Editing an antibody Fv against V-type ATP synthase subunit F

The surface this antibody covers is mostly helical, with arginines set among methionines, a leucine and tyrosines, and it runs onto a neighboring strand and loops. It belongs to V-type ATP synthase subunit F from Candidatus Thermoplasmatota, or possibly to one domain of that protein. The structures and the effects on binding are all computational predictions, not experimental measurements.

Target sequence: MREMKVVAYGSRSFLSLMSSLGVEVLIEEGSTSALEDALKGDVGIVLVEEGLEGDVKVKRRRGEIYPIVLRIPRPGVVDEGEVKRYYTLMVRRMLGYAMRL

Starting design: VH: QVQLVQSGSELKKPGASVRISCKASGYNFKRYFLNWVRQAPGQGLEWMGWIMPLNDIPTYAQAFTGRFVFSLDTSVNTAYLQINSLEAGDTAVYYCARDKTPYSYQMGYWGQGTLVTVSS VL: QSALTQPPSASGSPGQSVTISCTGTSSYMGDPLLLSWYQQHPGSAPKLIIYEASKRPSGVPDRFSGSKSGNTASLTVSGLQAEDEADYYCSSSDLYGIGVFGGGTKLTVL

Predicted starting complex, target first:
């Protein structure tokens, strides 16, 4: 929880938006070796772009709840100008949940 | 047409449990946050928390951590509020409410409310 | 006590204007995208009347208006009508999704 990292996994466009929200560990889709390595660290939250959930393999020890894997829904039908607003608000609500554990 | 239809009123004794349902229709259930809001008789609105159906992840206001449990059955587009170890102070109308957009914090659509009465 | 403070009551005569205030900390009041107002008549569910501090959902009369200055949001009801007699709640959340309602304001039309 404290001192735990946030990891984002997804397309380049998804990661660009996660980076703008302050997420520092950014793993591009398909880089499963890099994702596996990142998950060996002290990770509290994994933000995964919808549809890529199957690439996220998490092993937890008994009693552990971390990492919390949060699927981020794709925006569906919205104007291009609204995509950043969509991700900003959606991700902040979901991070707020996980940060309060 | 977005609709949220809640289960009927409940009369319970202290120590019992109750489960309130909120059946959604007219929209993509998985994409919108669903809020729960309490209103005790003669009192104001209290935000209890929300659940995001895609992740099946609840968030609770501090006052509602513990005895209150949000859950879902996405096969029937229904959200549930369970209240365990009922107390007299739990007497209230409980509303479910969907946000106006998938990402906003403005509750645009409301259920009709479910009265729960807890008396000895 | 709620993190959002509203006067407990307000009143006006038909045709007049009434403004209801909602004051909170910058964590709740800093982003107008998170501010909303609800109207509730007795026995009914709340209804969203202002979202994103100043916007009206379809079907809400333009005599309802919202604004924000600093850490205070305001709901103004102009051209008061008898059906405007109701309870009014402001609402917001912090950036991480913890919501709150103000304590509510009972509006009486005299």
């Amino acid at each position: 929880m404290r001192e735990m990292k946030v990891v984002a996994y997804g397309s380049r466009s998804f990661l660009s938006l996660m980076s703008s929200l302050g997420v520092e560990v950014l793993i591009e889709e398909g880089s499963t070796s890099a994702l596996e390595d990142a998950l060996k660290g002290d990770v509290g939250i994994v933000l995964v772009e919808e549809g890529l959930e199957g690439d996220v393999k998490v092993k937890r020890r008994r009693g552990e709840i971390y990492p919390i894997v949060l699927r981020i829904p794709r925006p569906g039908v919205v104007d291009e100008g609204e995509v950043k607003r969509y991700y900003t608000l959606m991700v902040r609500r979901m991070l707020g949940y996980a940060m309060r554990l | 047409q977005v609709q949220l239809v809640q289960s009927g009123s409940e009369l319970k004794k202290p120590g019992a449990s109750v489960r309130i349902s909120c059946k959604a229709s007219g929209y993509n259930f998985k994409r919108y946050f669903l809020n729960w809001v309490r209103q005790a008789p003669g009192q104001g609105l209290e935000w209890m928390g929300w659940i995001m159906p895609l992740n099946d992840i609840p968030t609770y206001a501090q006052a509602f951590t513990g005895r209150f449990v949000f859950s879902l059955d996405t096969s029937v587009n229904t959200a549930y509020l369970q209240i365990n170890s009922l107390e007299a102070g739990d007497t209230a109308v409980y509303y479910c409410a969907r946000d106006k957009t998938p990402y906003s914090y403005q509750m645009g659509y409301w259920g009709q409310g479910t009265l729960v009465t807890v008396s000895s | 006590q709620s993190a959002l403070t509203q006067p407990p009551s307000a009143s006006g005569s038909p045709g007049q204007s009434v403004t209801i205030s909602c004051t909170g900390t910058s964590s709740y009041m800093g982003d107008p995208l998170l501010l909303s107002w609800y109207q509730q008549h007795p026995g009914s569910a709340p209804k969203l009347i202002i979202y994103e501090a100043s916007k009206r959902p379809s079907g809400v009369p333009d005599r309802f208006s919202g604004s924000k200055s600093g850490n205070t949001a305001s709901l103004t009801v102009s051209g008061l009508q008898a059906e405007d007699e109701a309870d009014y709640y402001c609402s917001s959340s912090d950036l991480y999704g913890i919501g709150v309602f103000g304590g509510g304001t009972k509006l009486t039309v005299l």

Numbering is sequential along each chain. Antibody residues are marked heavy or light, and the residues they contact belong to the target. At the outset, heavy CDR-H3 and the light chain lie along the helical stretch from target Glu82 to Arg100. Heavy CDR-H1 and CDR-H2 cover target Met90 and Met94 and reach across to Glu50, Arg71 and Pro73. Each variant is made from, and compared with, the best design so far, which I call the working design.

1. Heavy Asp99→Asn replaces a CDR-H3 carboxylate that forms a salt bridge with target Arg93. When this edit is modeled, the complex is strongly destabilized, and the starting design stays in place. The variant has no reliable docked position, so there are no new contacts to read. Asparagine is nearly the same shape as aspartate but neutral, which suggests that the charge helps hold this particular design on the arginine.

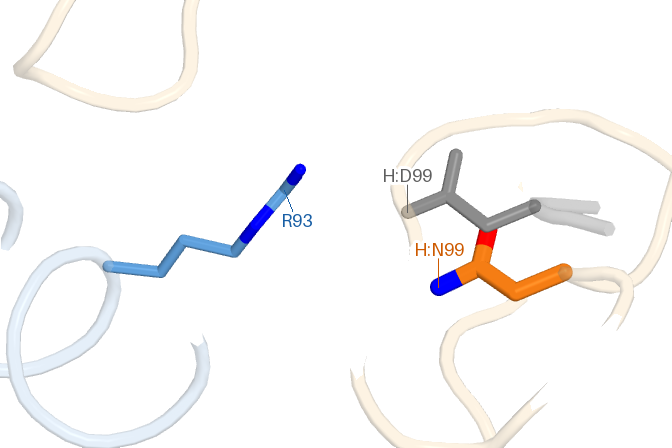
Heavy Asp99→Asn beside target Arg93, with the old side chain in gray, the new one in orange and the target's residues in blue. In every panel, a dashed line is a polar contact in that particular model; a bond that most other predictions lack is treated as absent in the text.

2. Heavy Phe33→Leu changes a CDR-H1 ring that packs against target Met90 and Arg93. The predicted verdict is destabilizing for binding, and the phenylalanine stays. Again the model cannot place the antibody with confidence. Leucine is still hydrophobic, so I would infer that the site wants the size or flat face of a ring, which suits both a methionine and the long side chain of an arginine.

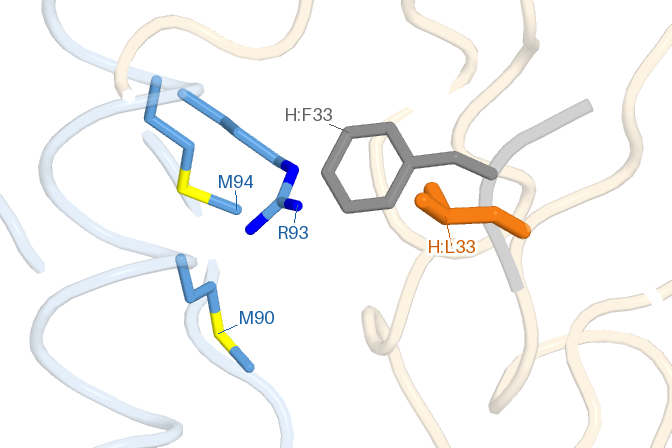
Heavy Phe33→Leu with target Met90, Arg93 and Met94.

3. Heavy Leu54→Tyr sits in CDR-H2, where the leucine rests on target Arg71 and Pro73 and hydrogen-bonds to Arg71 through its own backbone. When you put tyrosine here, predicted affinity rises, and this becomes the working design. The tyrosine keeps those contacts, extends the packing to target Glu50 and adds a hydrogen bond to Glu53. Nearby, heavy Trp50 settles against target Met94, while heavy Asn55 stops packing on Arg71. The likely advantage is a ring that covers the proline and arginine while carrying a hydroxyl out to the acidic edge of the site.

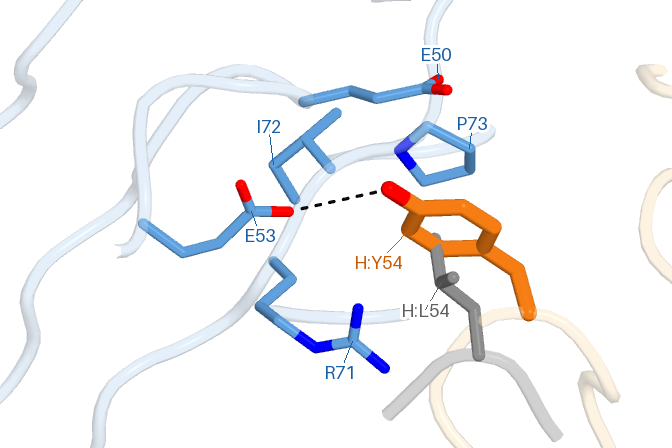
Heavy Leu54→Tyr with target Glu50, Glu53, Arg71, Ile72 and Pro73.

4. Light Leu95→Ile alters a CDR-L3 residue that only grazes target Arg92. In the model, the stability of the complex is essentially unchanged, and the edit is not kept. Isoleucine makes the same marginal contact, and heavy Tyr103 picks up a backbone hydrogen bond to target Arg85 without evident benefit. Moving a branch on a side chain this lightly engaged probably gives the target little to respond to.

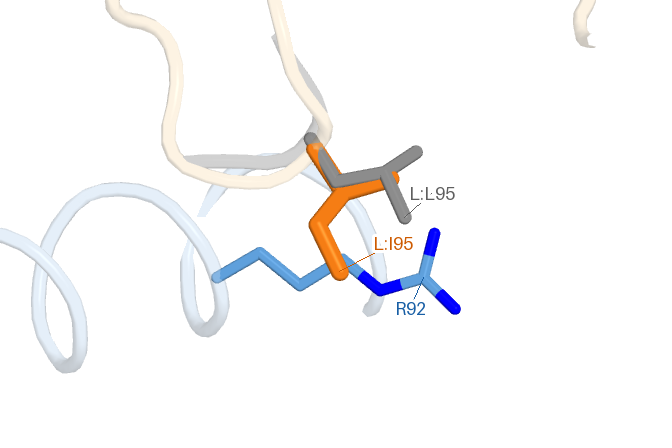
Light Leu95→Ile beside target Arg92.

5. Heavy Tyr54→His replaces the ring that lies on target Glu50, Arg71 and Pro73 and hydrogen-bonds to Glu53. This variant is computed to be strongly destabilizing for binding, so the tyrosine remains. Histidine holds on to Glu50, Pro73 and the backbone hydrogen bond to Arg71, but loses the packing on Arg71 and the bond to Glu53. Heavy Phe33 and Trp50 also come away from target Met94, and a new hydrogen bond from heavy Asn55 to Arg71 does not compensate. Both leucine and tyrosine pack on Arg71, so the smaller, more polar ring probably offers too little nonpolar surface there.

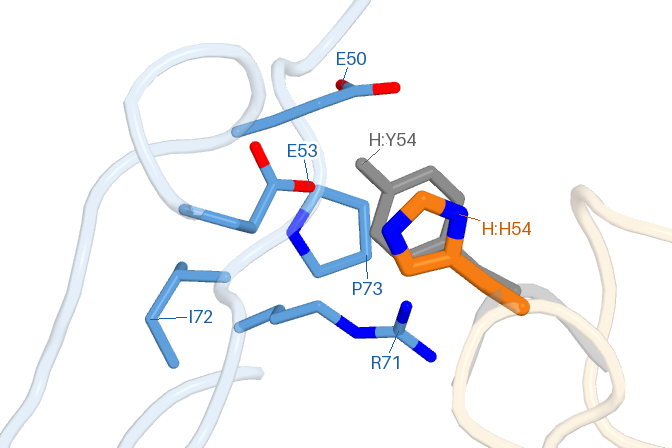
Heavy Tyr54→His with target Glu50, Glu53, Arg71, Ile72 and Pro73.

6. Heavy Asp99→Thr takes away the carboxylate paired with target Arg93. With threonine in the binder, predicted affinity falls steeply, and the working design keeps its aspartate. No dependable pose emerges. Threonine is neutral and branches close to the backbone, so it may both fail to reach the arginine and sit awkwardly at the base of CDR-H3.

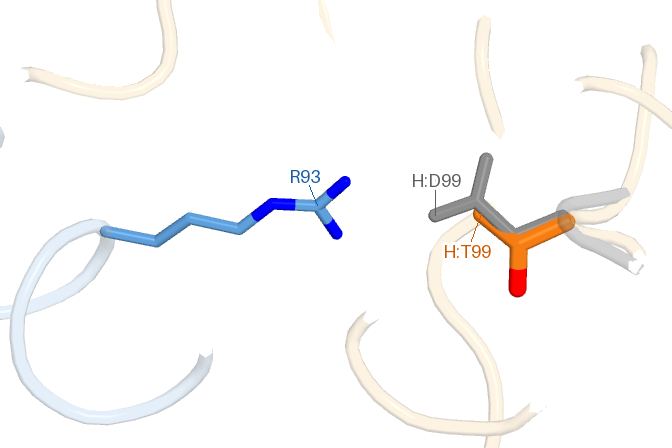
Heavy Asp99→Thr beside target Arg93, with the variant laid onto the earlier design's pose.

7. Heavy Ser104→Trp enlarges a CDR-H3 residue that, in the working design, is only just in contact with target Arg93. When the edit is modeled, the complex is destabilized, and the serine stays. The indole does find target Arg85 and Leu89, but heavy Tyr103 loses its own packing on Arg85. It looks as though the tryptophan competes for surface that its neighbor already uses.

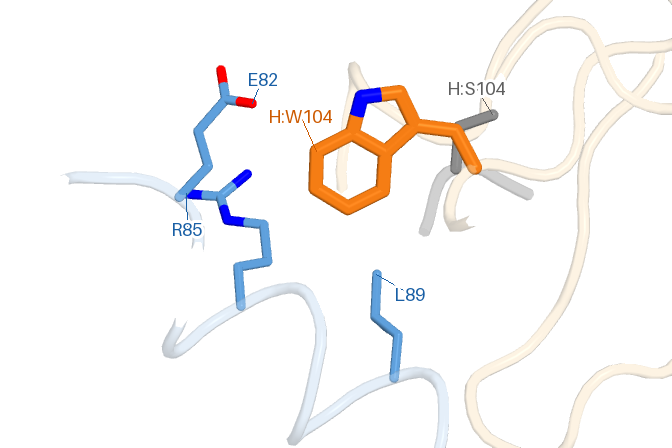
Heavy Ser104→Trp with target Glu82, Arg85 and Leu89.

8. Heavy Tyr54→Arg puts a flexible cation in place of the ring that spans target Glu50, Glu53, Arg71 and Pro73. The prediction is a large loss for binding, and the tyrosine is retained. The model gives no trustworthy placement for this variant. The two glutamates might seem to invite an arginine, but target Arg71 is right there too, and like-charge repulsion together with the loss of the ring could outweigh any attraction.

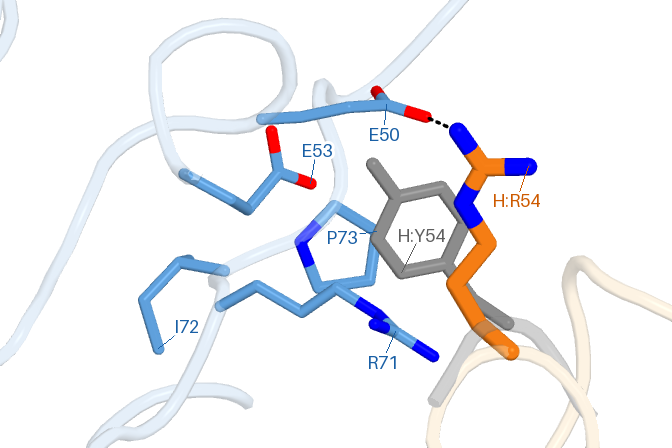
Heavy Tyr54→Arg with target Glu50, Glu53, Arg71, Ile72 and Pro73.

9. Heavy Met52→Phe changes a CDR-H2 side chain that now only brushes target Pro73, Met90 and Met94. Put phenylalanine there and the expected affinity rises, so the edit joins heavy Tyr54 in the working design. The ring packs properly against Pro73 and Met90. A broad, rigid side chain probably fills this nonpolar patch between loop and helix better than a slender, flexible one.

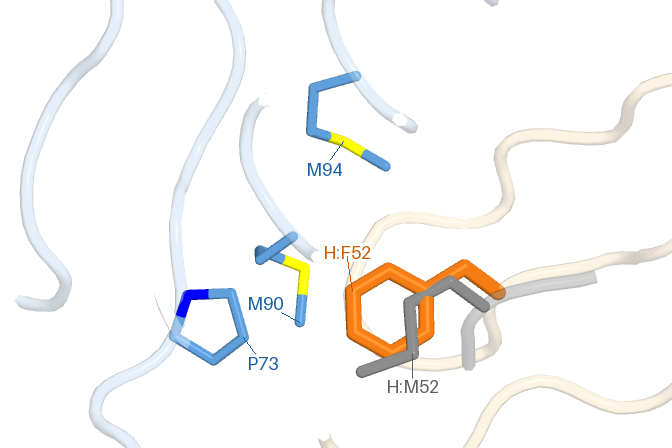
Heavy Met52→Phe with target Pro73, Met90 and Met94.

10. Heavy Pro58→Ser lies further along CDR-H2, where the proline makes only glancing contact with target Tyr97. The modeled complex is stabilized, and the serine is carried forward. It is no more engaged with Tyr97 than the proline was, and the differences are all elsewhere. Heavy Phe52 and Ile57 now pack on target Met94, and heavy Tyr103 trades packing on Glu82 for Leu89, which heavy Tyr105 gives up. Releasing the proline's backbone constraint may let the loop seat better, although the serine's own contacts do not explain the gain.

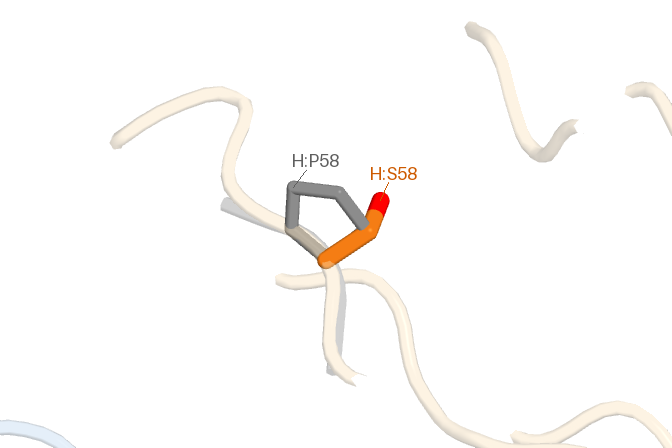
Heavy Pro58→Ser, with no target residue close enough to be drawn.

11. Heavy Asp99→Thr comes up again, now with the remodeled CDR-H2, where the aspartate still forms its salt bridge with target Arg93. The computed verdict is strongly destabilizing for binding, and the working design is unchanged. As before, the antibody cannot be placed with any certainty. The same result in two backgrounds suggests that this short, branched, neutral side chain is a poor match for the position.

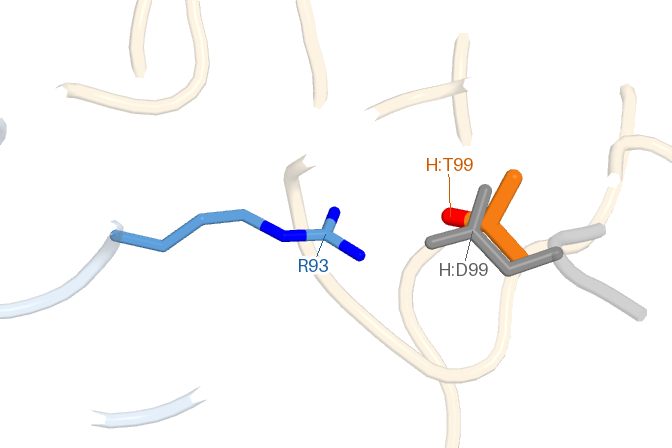
Heavy Asp99→Thr next to target Arg93, shown with the variant superposed on the earlier design's pose.

12. Heavy Asn55→Trp replaces a small CDR-H2 residue that hydrogen-bonds to the backbone of target Arg71. When you put in the tryptophan, predicted affinity drops sharply, so the asparagine stays. The bond to the Arg71 backbone survives, and the indole packs on target Met90 and Met94, but heavy Phe52 and Ile57 both lose Met94. Further off, heavy Arg31 gains a hydrogen bond to the backbone of target Arg74, and heavy Tyr103 shifts from Leu89 toward Glu82 and Arg85. As at heavy position 104, the bulky ring seems to displace neighbors that were already well seated.

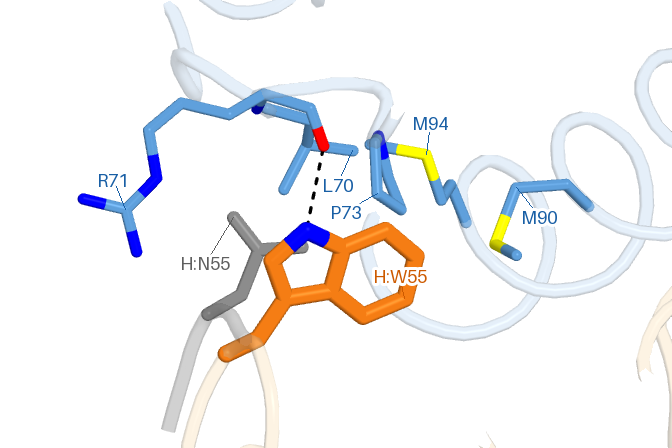
Heavy Asn55→Trp with target Leu70, Arg71, Pro73, Met90 and Met94.

13. Light Tyr96→Phe removes the hydroxyl from a CDR-L3 ring lying on target Met1, Gly96 and Met99. Modeling leaves the complex about as stable as before, and the tyrosine is kept. Phenylalanine still covers Gly96 and Met99, loses Met1 and makes a backbone hydrogen bond to target Arg100. The ring appears to do the useful work, lying where glycine leaves the helix surface open, and the hydroxyl seems dispensable.

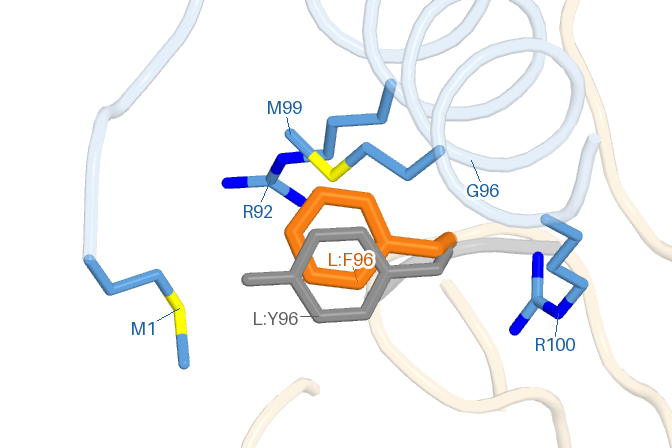
Light Tyr96→Phe with target Met1, Arg92, Gly96, Met99 and Arg100.

14. Heavy Phe33→Ala cuts back a ring that by now packs on target Met90, Arg93 and Met94. The edit is predicted to be destabilizing for binding and is not adopted. Alanine keeps only a faint contact with Arg93. CDR-H3 loosens as well: heavy Tyr103 loses its hydrogen bond to target Glu82 and its packing on Leu89, and heavy Ser104 loses its backbone hydrogen bond to Arg93. Taken with the leucine result, this suggests that the ring fills the center of the interface and helps position the adjacent loop.

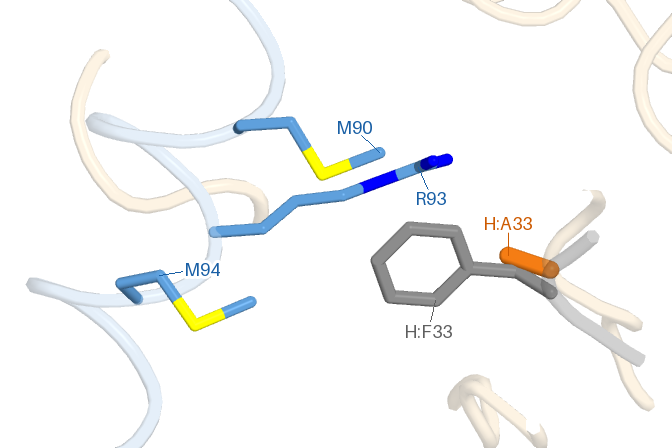
Heavy Phe33→Ala with target Met90, Arg93 and Met94.

15. Heavy Asp99→Asn returns in the current working design, again removing the salt bridge to target Arg93. With asparagine in this binder, predicted affinity roughly holds, and without a gain the aspartate stays. The asparagine is barely in contact with Arg93, but heavy Tyr103 gains a backbone hydrogen bond to that arginine. The same edit was very costly in the starting design, so the charge is not an absolute requirement. Perhaps the improved CDR-H2 packing now holds the pose well enough to tolerate a neutral residue of aspartate's shape, though it does not rescue threonine.

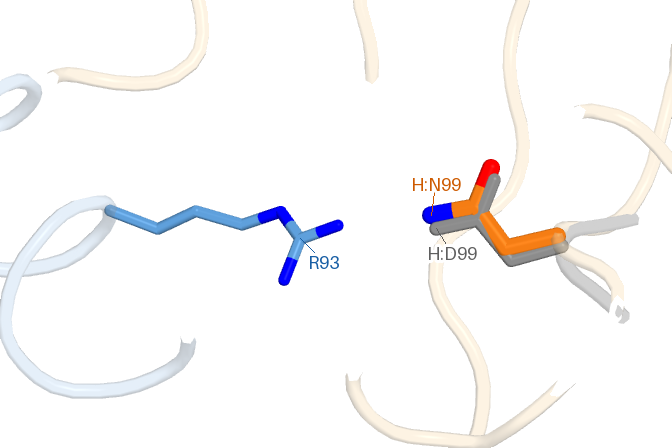
Heavy Asp99→Asn close to target Arg93.

16. Heavy Phe33→Arg puts a positive charge in place of the ring on target Met90, Arg93 and Met94. When this is modeled, the complex is severely destabilized, and the phenylalanine remains. The antibody shifts on the target, and the new arginine finds no lasting partner. Heavy Asp99 and Ser104 lose their bonds to Arg93, and heavy Ile57 leaves Met94. Beyond the loss of the ring, the likely trouble is a cation set against methionines and another arginine.

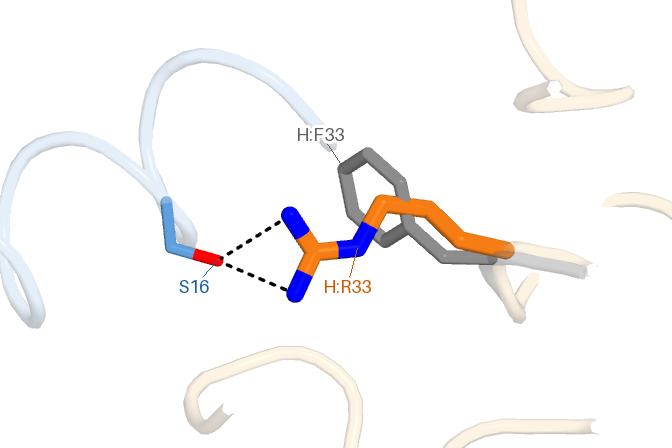
Heavy Phe33→Arg with target Ser16, with the old binder laid onto the new pose.

The best design overall is the one reached in variant 10, carrying heavy Leu54→Tyr, Met52→Phe and Pro58→Ser, all in CDR-H2. It is predicted to bind far better than the start, and its interface is modeled with confidence.

Final design: VH: QVQLVQSGSELKKPGASVRISCKASGYNFKRYFLNWVRQAPGQGLEWMGWIFPYNDISTYAQAFTGRFVFSLDTSVNTAYLQINSLEAGDTAVYYCARDKTPYSYQMGYWGQGTLVTVSS VL: QSALTQPPSASGSPGQSVTISCTGTSSYMGDPLLLSWYQQHPGSAPKLIIYEASKRPSGVPDRFSGSKSGNTASLTVSGLQAEDEADYYCSSSDLYGIGVFGGGTKLTVL

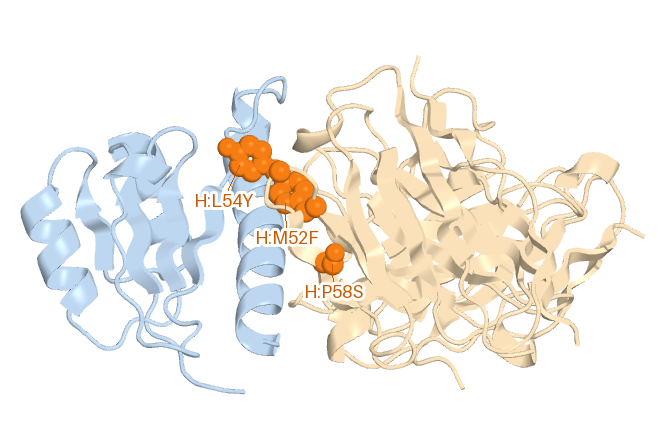
The whole final complex, with the target in pale blue, the binder in pale orange and the side chains that differ from the start as orange spheres.

What the predictions favor on this target is aromatic cover for the patch formed by Pro73, Met90 and Met94, supplied by phenylalanines at heavy 33 and 52 and supported by heavy Ile57. At heavy 54 they favor tyrosine, lying across target Glu50, Arg71 and Pro73. Its hydrogen bond to Glu53 is not seen in the final model, so the packing is the more dependable feature. Serine is preferred to proline at heavy 58, probably for the sake of the loop. Target Arg93 is best met by aspartate at heavy 99, with asparagine tolerated only in the improved design.

Around that core, heavy Tyr103 lies along target Glu82, Arg85, Tyr86 and Leu89. Heavy Arg31 pairs with target Glu50, light Glu52 with Arg85 and light Asp31 with Arg92, although no variant tests these residues. The light positions that were varied are more forgiving, accepting leucine or isoleucine at 95 and tyrosine or phenylalanine at 96. The predictions argue against shrinking heavy 33, placing arginine at heavy 33 or 54 next to the target's own arginines, and using histidine at heavy 54 or threonine at heavy 99. They also favor keeping heavy 55 and 104 small, since tryptophan at either gains contacts at its neighbors' expense.